Mutations in a minibinder against a pentapeptide repeat protein

The target is a pentapeptide repeat-containing protein from Cyanophyceae.

Target sequence: MNAVELLRQYQAGVRNFQQVDLAQVILKNVHLPYINFSQAVLTEADFSQANLEAAIFYQASLDISNFSQAILTGADLRRASLKSALLYKASLNQAKLQKANLRGAIIQRTFLKQADLTGANLVTANLQQANLIDANLTGADLTGANLDNAFLQSANLFQACLDGVDLSQTILTDAIMPDGSRFEG

Starting binder sequence: GTKSKEFFERVVDAYMRGETITAEEVAAELRKDPEYANMPQEELLAMIPWLLAKGARRIARKRGIPLDLIFPVDKSGKLKLYDETKNDQ

The structures and binding effects described here, however plausible, are computed predictions and have not been measured.

Candidate 1 introduces E42S and P49F into helix 3 of the starting binder, the initial reference. E42 forms a hydrogen bond with target Q108 and a salt bridge with target R109, while P49 rests on target I106. The pair is predicted to be severely damaging. S42 instead hydrogen-bonds to target Y88, F49 stays on I106, and binder A53 and Y82 lose their contacts with target I64 and T124. The short serine may fail to reach the former partners, or the bulky ring may displace the helix.

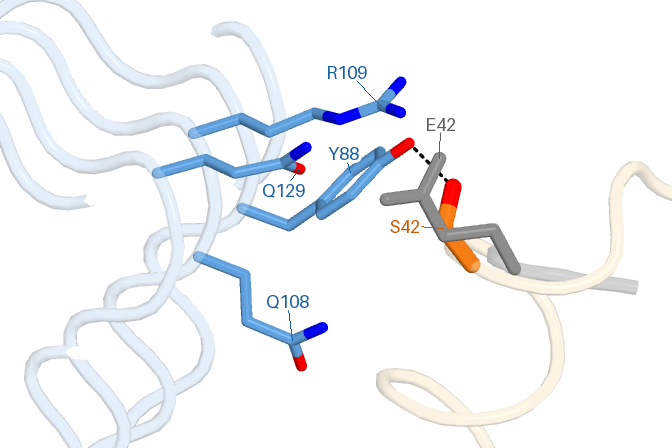
E42S near target Y88, Q108, R109 and Q129, with the old side chain in gray, the new one in orange and target residues in blue. These views use one predicted model apiece and draw its polar contacts as dashes; the text goes by what most predictions agree on, which may be fewer bonds.

Candidate 2 combines E42L, at the glutamate paired with target R109, and M47K, at a helix 3 methionine that grazes target L86. It is expected to be a weaker binder than the reference. L42 only brushes target Y88 and R109, while K47 lies against L86. Leucine can supply neither the salt bridge nor the hydrogen bond to target Q108, a plausible cost, although placing a lysine beside a hydrophobic residue may also contribute.

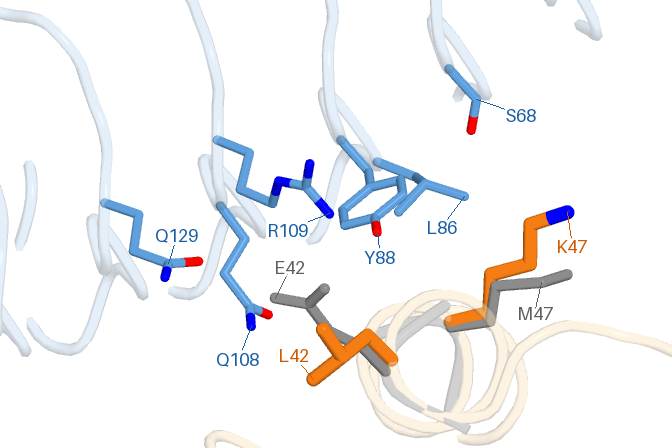
E42L and M47K with target S68, L86, Y88, Q108, R109 and Q129.

Candidate 3 carries M47L and D68V. M47 lightly touches target L86, and the loop residue D68 forms a salt bridge with target K83. The mutations are predicted to be tolerated without benefit, so the reference stands. L47 settles against L86, V68 has no lasting target contact, and binder D88 now pairs with K83, though close to the like-charged target D63. This substitute salt bridge may offset the lost one.

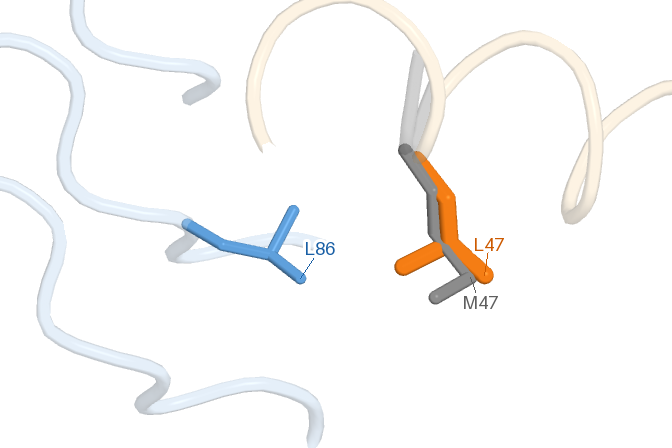
M47L beside target L86.

Candidate 4 makes the single mutation A53L, where helix 3 lies against target I64. A much weaker binder is expected. L53 still meets I64, and binder E43 and M47 gain contacts with target Q69 and L86, but binder E42, D68 and I70 lose their respective links to target Q108, K83 and R103. Such scattered changes suggest that leucine is too large for the site and shifts the whole binder.

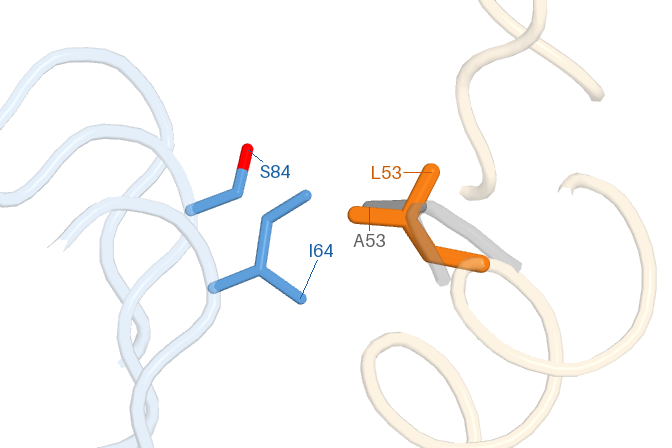
A53L with target I64 and S84.

Candidate 5 contains D74T and K75S. D74, in strand 1, has no stable contact with the target, whereas the loop residue K75 forms salt bridges with target D148 and D166. The combination is predicted to be damaging. T74 likewise finds no partner, and S75 only skims target N146. Removing the positive charge from this acidic patch is the likeliest cause, although the two mutations are not separated.

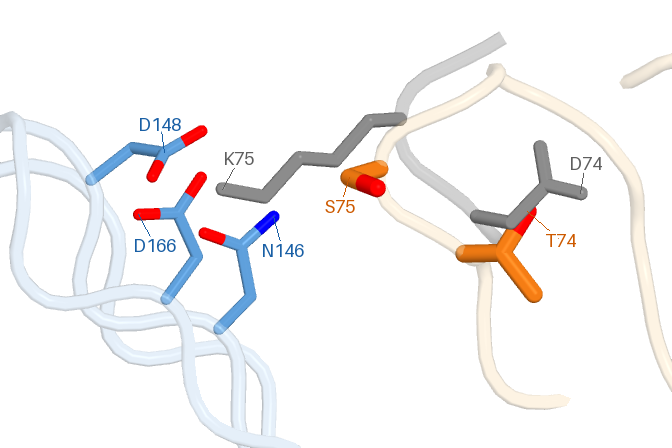
K75S and D74T near target N146, D148 and D166.

Candidate 6 introduces D68Y, replacing the aspartate paired with target K83. The mutation is predicted to be advantageous, and this candidate becomes the reference. Y68 hydrogen-bonds to target D63 and lies against target I64 and K83. The gain may reflect these added contacts together with the removal of a negative charge near D63. Removing the charge does not guarantee a benefit, since the candidate containing D68V shows none.

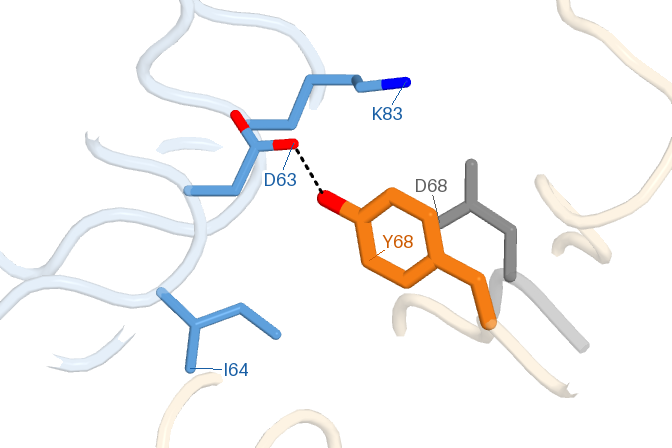
D68Y with target D63, I64 and K83.

Candidate 7 adds F8M and P72T. F8, in helix 1, makes no persistent target contact, and P72, in strand 1, sits against target T124. The result is expected to be a stronger binder, and both mutations join the reference. M8 remains off the interface, T72 touches T124 only lightly, and binder E42 loses its hydrogen bond to target Q108. The contacts do not explain the improvement, and neither mutation can be credited alone.

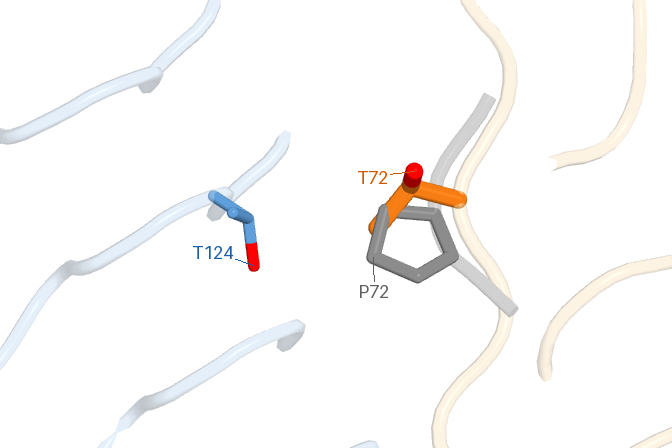
P72T beside target T124.

Candidate 8 places R57P in helix 3, where the arginine of the reference lies along target E44 and I64. It is predicted to be highly damaging. P57 does not engage the target, binder R61 loses its salt bridge to E44, and binder Y68 parts from target D63, although binder I70 and Y82 pick up target G104 and V123. Proline lacks the backbone amide hydrogen used within a helix, so it probably distorts this segment as well as removing the arginine's contacts.

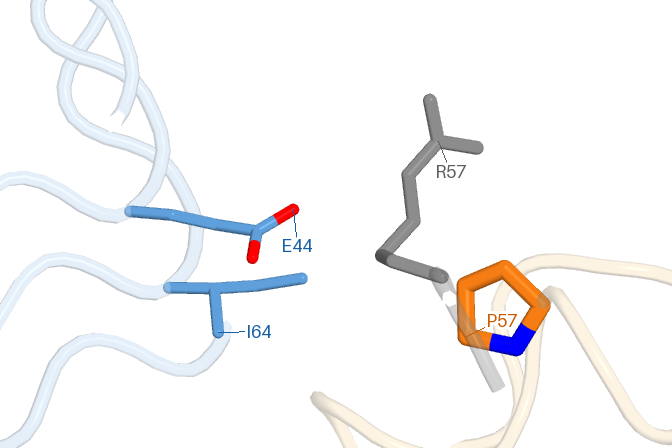
R57P with target E44 and I64.

Candidate 9 changes two helix 3 alanines through A46V and A53R. A46 rests on target Y88 and A53 on target I64. Binding is expected to be far weaker. Both new residues keep those partners, V46 also reaches target Q108, and R53 hydrogen-bonds to target S84, but binder Y68 loses target D63 and I64. As with A53L, added bulk seems to disturb the fit elsewhere, though either mutation could be responsible here.

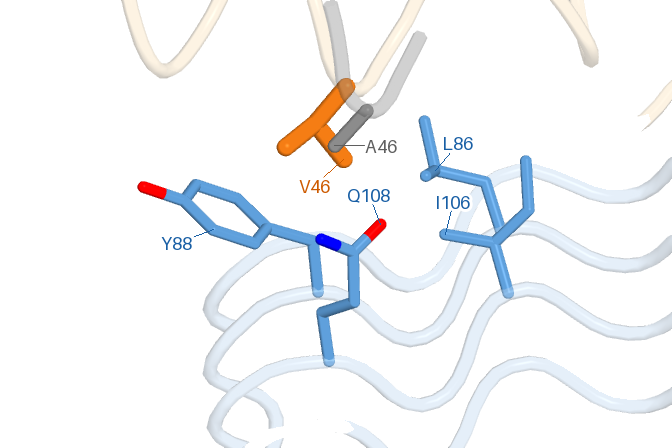
A46V among target L86, Y88, I106 and Q108.

Candidate 10 alters only the alanine facing target Y88, through A46K. The mutation is predicted to be severely damaging. K46 lies against target Q108 and no longer meets Y88. A methyl group probably fits closely against the aromatic ring, where a long, charged side chain is hard to accommodate.

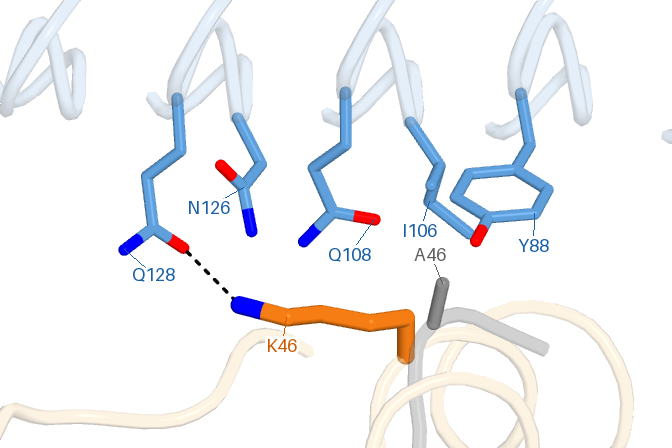
A46K near target Y88, I106, Q108, N126 and Q128.

Candidate 11 pairs Y68S with Y82I. Y68 hydrogen-bonds to target D63 and also contacts target I64 and K83, while Y82, in strand 2, rests on target T124. The pair is predicted to be tolerated, leaving the reference unchanged. I82 preserves the T124 contact, but S68 merely grazes K83. Unless I82 compensates, the contacts of Y68 appear dispensable in this background, and part of the benefit of D68Y may lie in removing the aspartate.

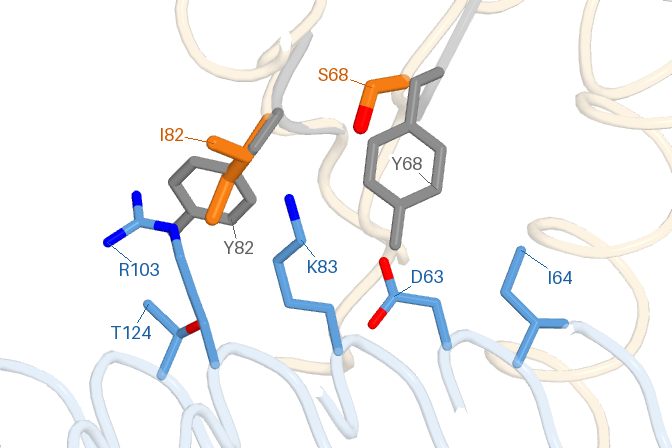
Y68S and Y82I with target D63, I64, K83, R103 and T124.

Candidate 12 carries E43V and R61H, toward opposite ends of helix 3. E43 lies against target Y88, and R61 forms a salt bridge with target E44. This candidate is expected to be a weaker binder. V43 maintains contact with Y88, whereas H61 has no steady partner. Histidine is shorter than arginine and mostly uncharged at neutral pH, so the missing salt bridge is a likely cause, though a cost from valine cannot be excluded.

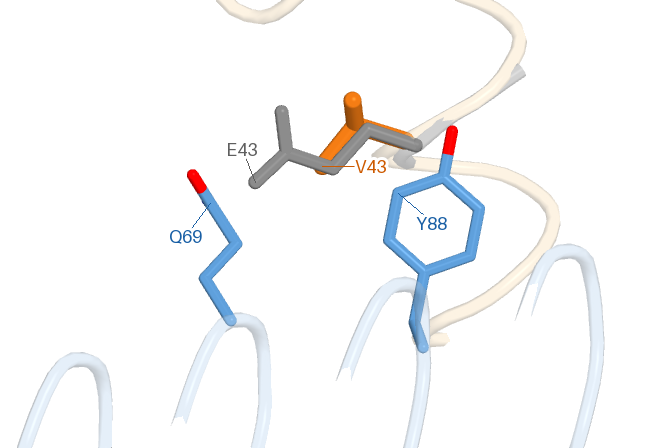
E43V with target Q69 and Y88.

Candidate 13 introduces W50I and Y68M. W50, in helix 3, covers target I64, N66 and L86 and hydrogen-bonds to the I64 backbone. Y68 contacts target D63, I64 and K83, with a hydrogen bond to D63. Predicted binding is essentially unchanged, and the reference is retained. I50 and M68 touch the same residues as their predecessors but make neither hydrogen bond, which suggests that nonpolar contact can suffice at these sites.

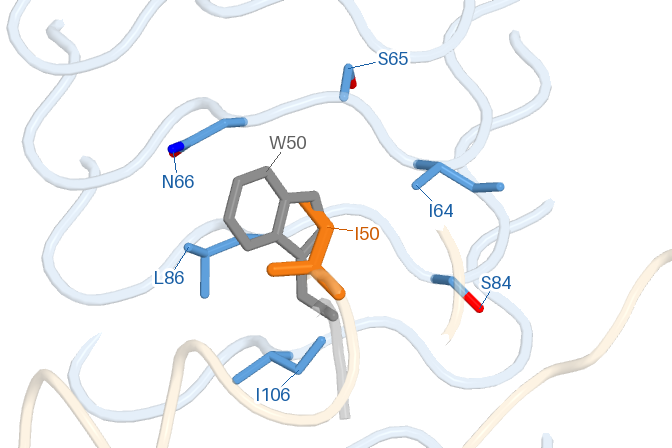
W50I among target I64, S65, N66, S84, L86 and I106.

Candidate 14 applies Y82H to the tyrosine resting on target T124. The mutation is predicted to be tolerated but brings no gain and is not kept. H82 makes only marginal contact with T124. Together with the candidate containing Y82I, this suggests that the position places modest demands on its side chain.

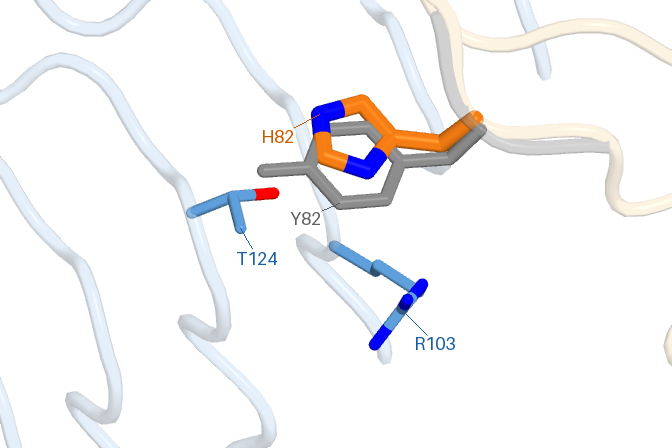
Y82H with target R103 and T124.

Candidate 15 combines A46Q, at the alanine against target Y88, with R61K, at the arginine paired with target E44. The combination is predicted to be damaging. Q46 contacts target Y88 and I106, and K61 forms no lasting contact despite keeping the positive charge. Binder Y68 gains a hydrogen bond to the backbone of target K83 but no longer packs against target D63. Crowding at position 46 and the shorter reach of lysine are both plausible causes.

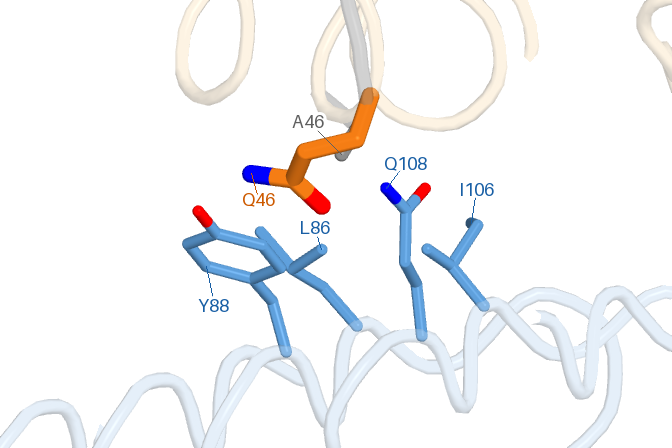
A46Q near target L86, Y88, I106 and Q108.

Candidate 16 contains Y15L and D88E. Y15, in helix 1, has no stable target contact, while the binder's loop residue D88 pairs with target K83 and lies near the like-charged target D63. The mutations are predicted to be advantageous together, and this candidate becomes the reference. L15 stays off the interface, E88 keeps both the salt bridge and the acidic neighbor, and binder Y68 loses contact with target I64. These contacts offer no clear reason for the gain.

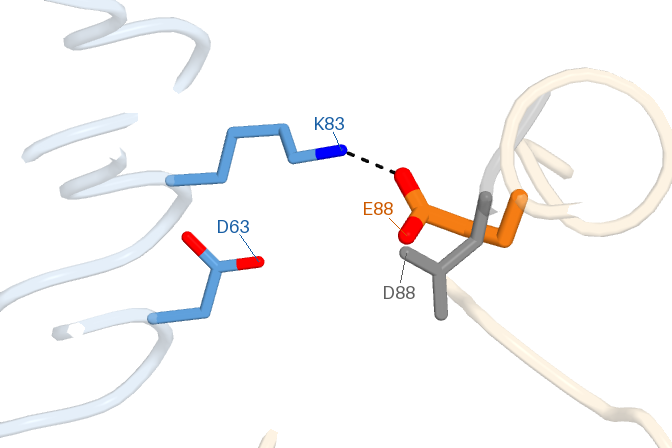
D88E with target D63 and K83.

Candidate 17 introduces E42Y and A53Y. In the reference, E42 hydrogen-bonds to target Y88 and forms a salt bridge with target R109, and A53 sits against target I64. The candidate is expected to be a much weaker binder. Y42 touches Y88 and R109 without either polar interaction, and Y53 spans target I64 and S84. Binder P49 and R57 lose target I106 and E44, and binder Y68 loses its hydrogen bond to target D63. Bulk at position 53 is again a likely cause, possibly compounded by the losses at position 42.

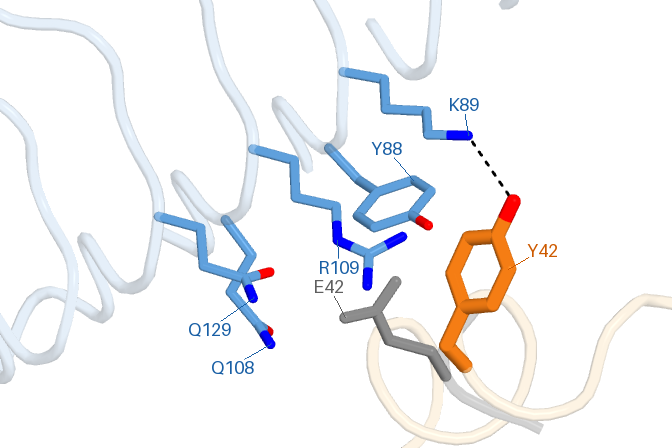
E42Y near target Y88, K89, Q108, R109 and Q129.

Candidate 18 makes E42Q alone, neutralizing the glutamate that engages target Y88 and R109. The mutation is predicted to be tolerated, and the reference stays as it is. Q42 hydrogen-bonds to target R109 and Q129, and binder I70 gains a contact with target K83. A polar side chain of the same length can apparently stand in for the charged one.

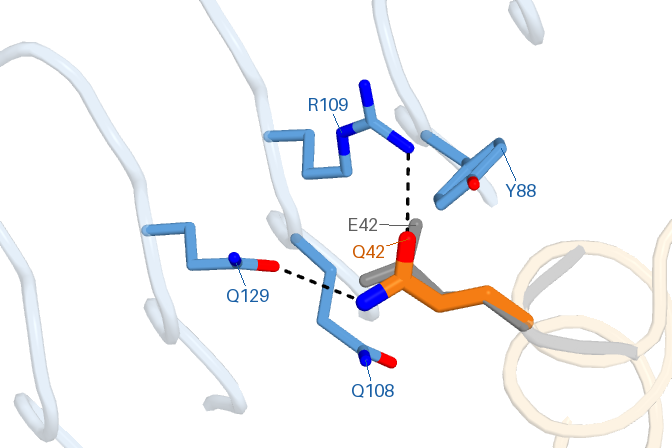
E42Q with target Y88, Q108, R109 and Q129.

The best design of the series is candidate 16, which differs from the start by F8M, Y15L, D68Y, P72T and D88E. It is expected to be a much stronger binder than the starting design, and its interface is modelled with confidence.

Final binder sequence: GTKSKEFMERVVDALMRGETITAEEVAAELRKDPEYANMPQEELLAMIPWLLAKGARRIARKRGIPLYLIFTVDKSGKLKLYDETKNEQ

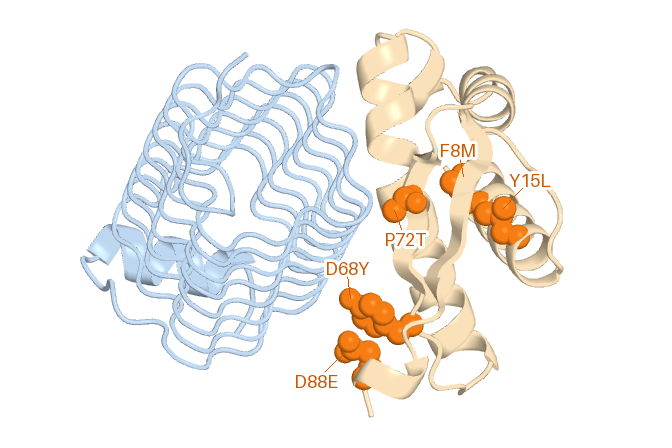
The final complex, with the target in pale blue, the binder in pale orange and side chains that differ from the start as orange spheres.

The predictions favor a binder whose helix 3 lies closely across target I64, L86, Y88 and I106. Alanine is preferred at binder positions 46 and 53, with P49 and a hydrophobic residue at position 50 filling out the contact. Around this center, they favor polar partners for the target's charges: glutamate or glutamine at position 42 for R109, arginine at 61 for E44, and lysine at 75 for D148 and D166, although the evidence for the last two comes from paired mutations. The best design also sets binder E84 and E88 against target R103 and K83. Tyrosine is preferred to aspartate at binder position 68, but both 68 and 82 accept other side chains in the combinations examined.

The predictions disfavor larger residues at binder positions 46 and 53, proline at 57, and changes that leave the target's charged residues unpartnered at positions 42, 61 and 75. New local contacts appear to be of little value when they disturb the fit of helix 3.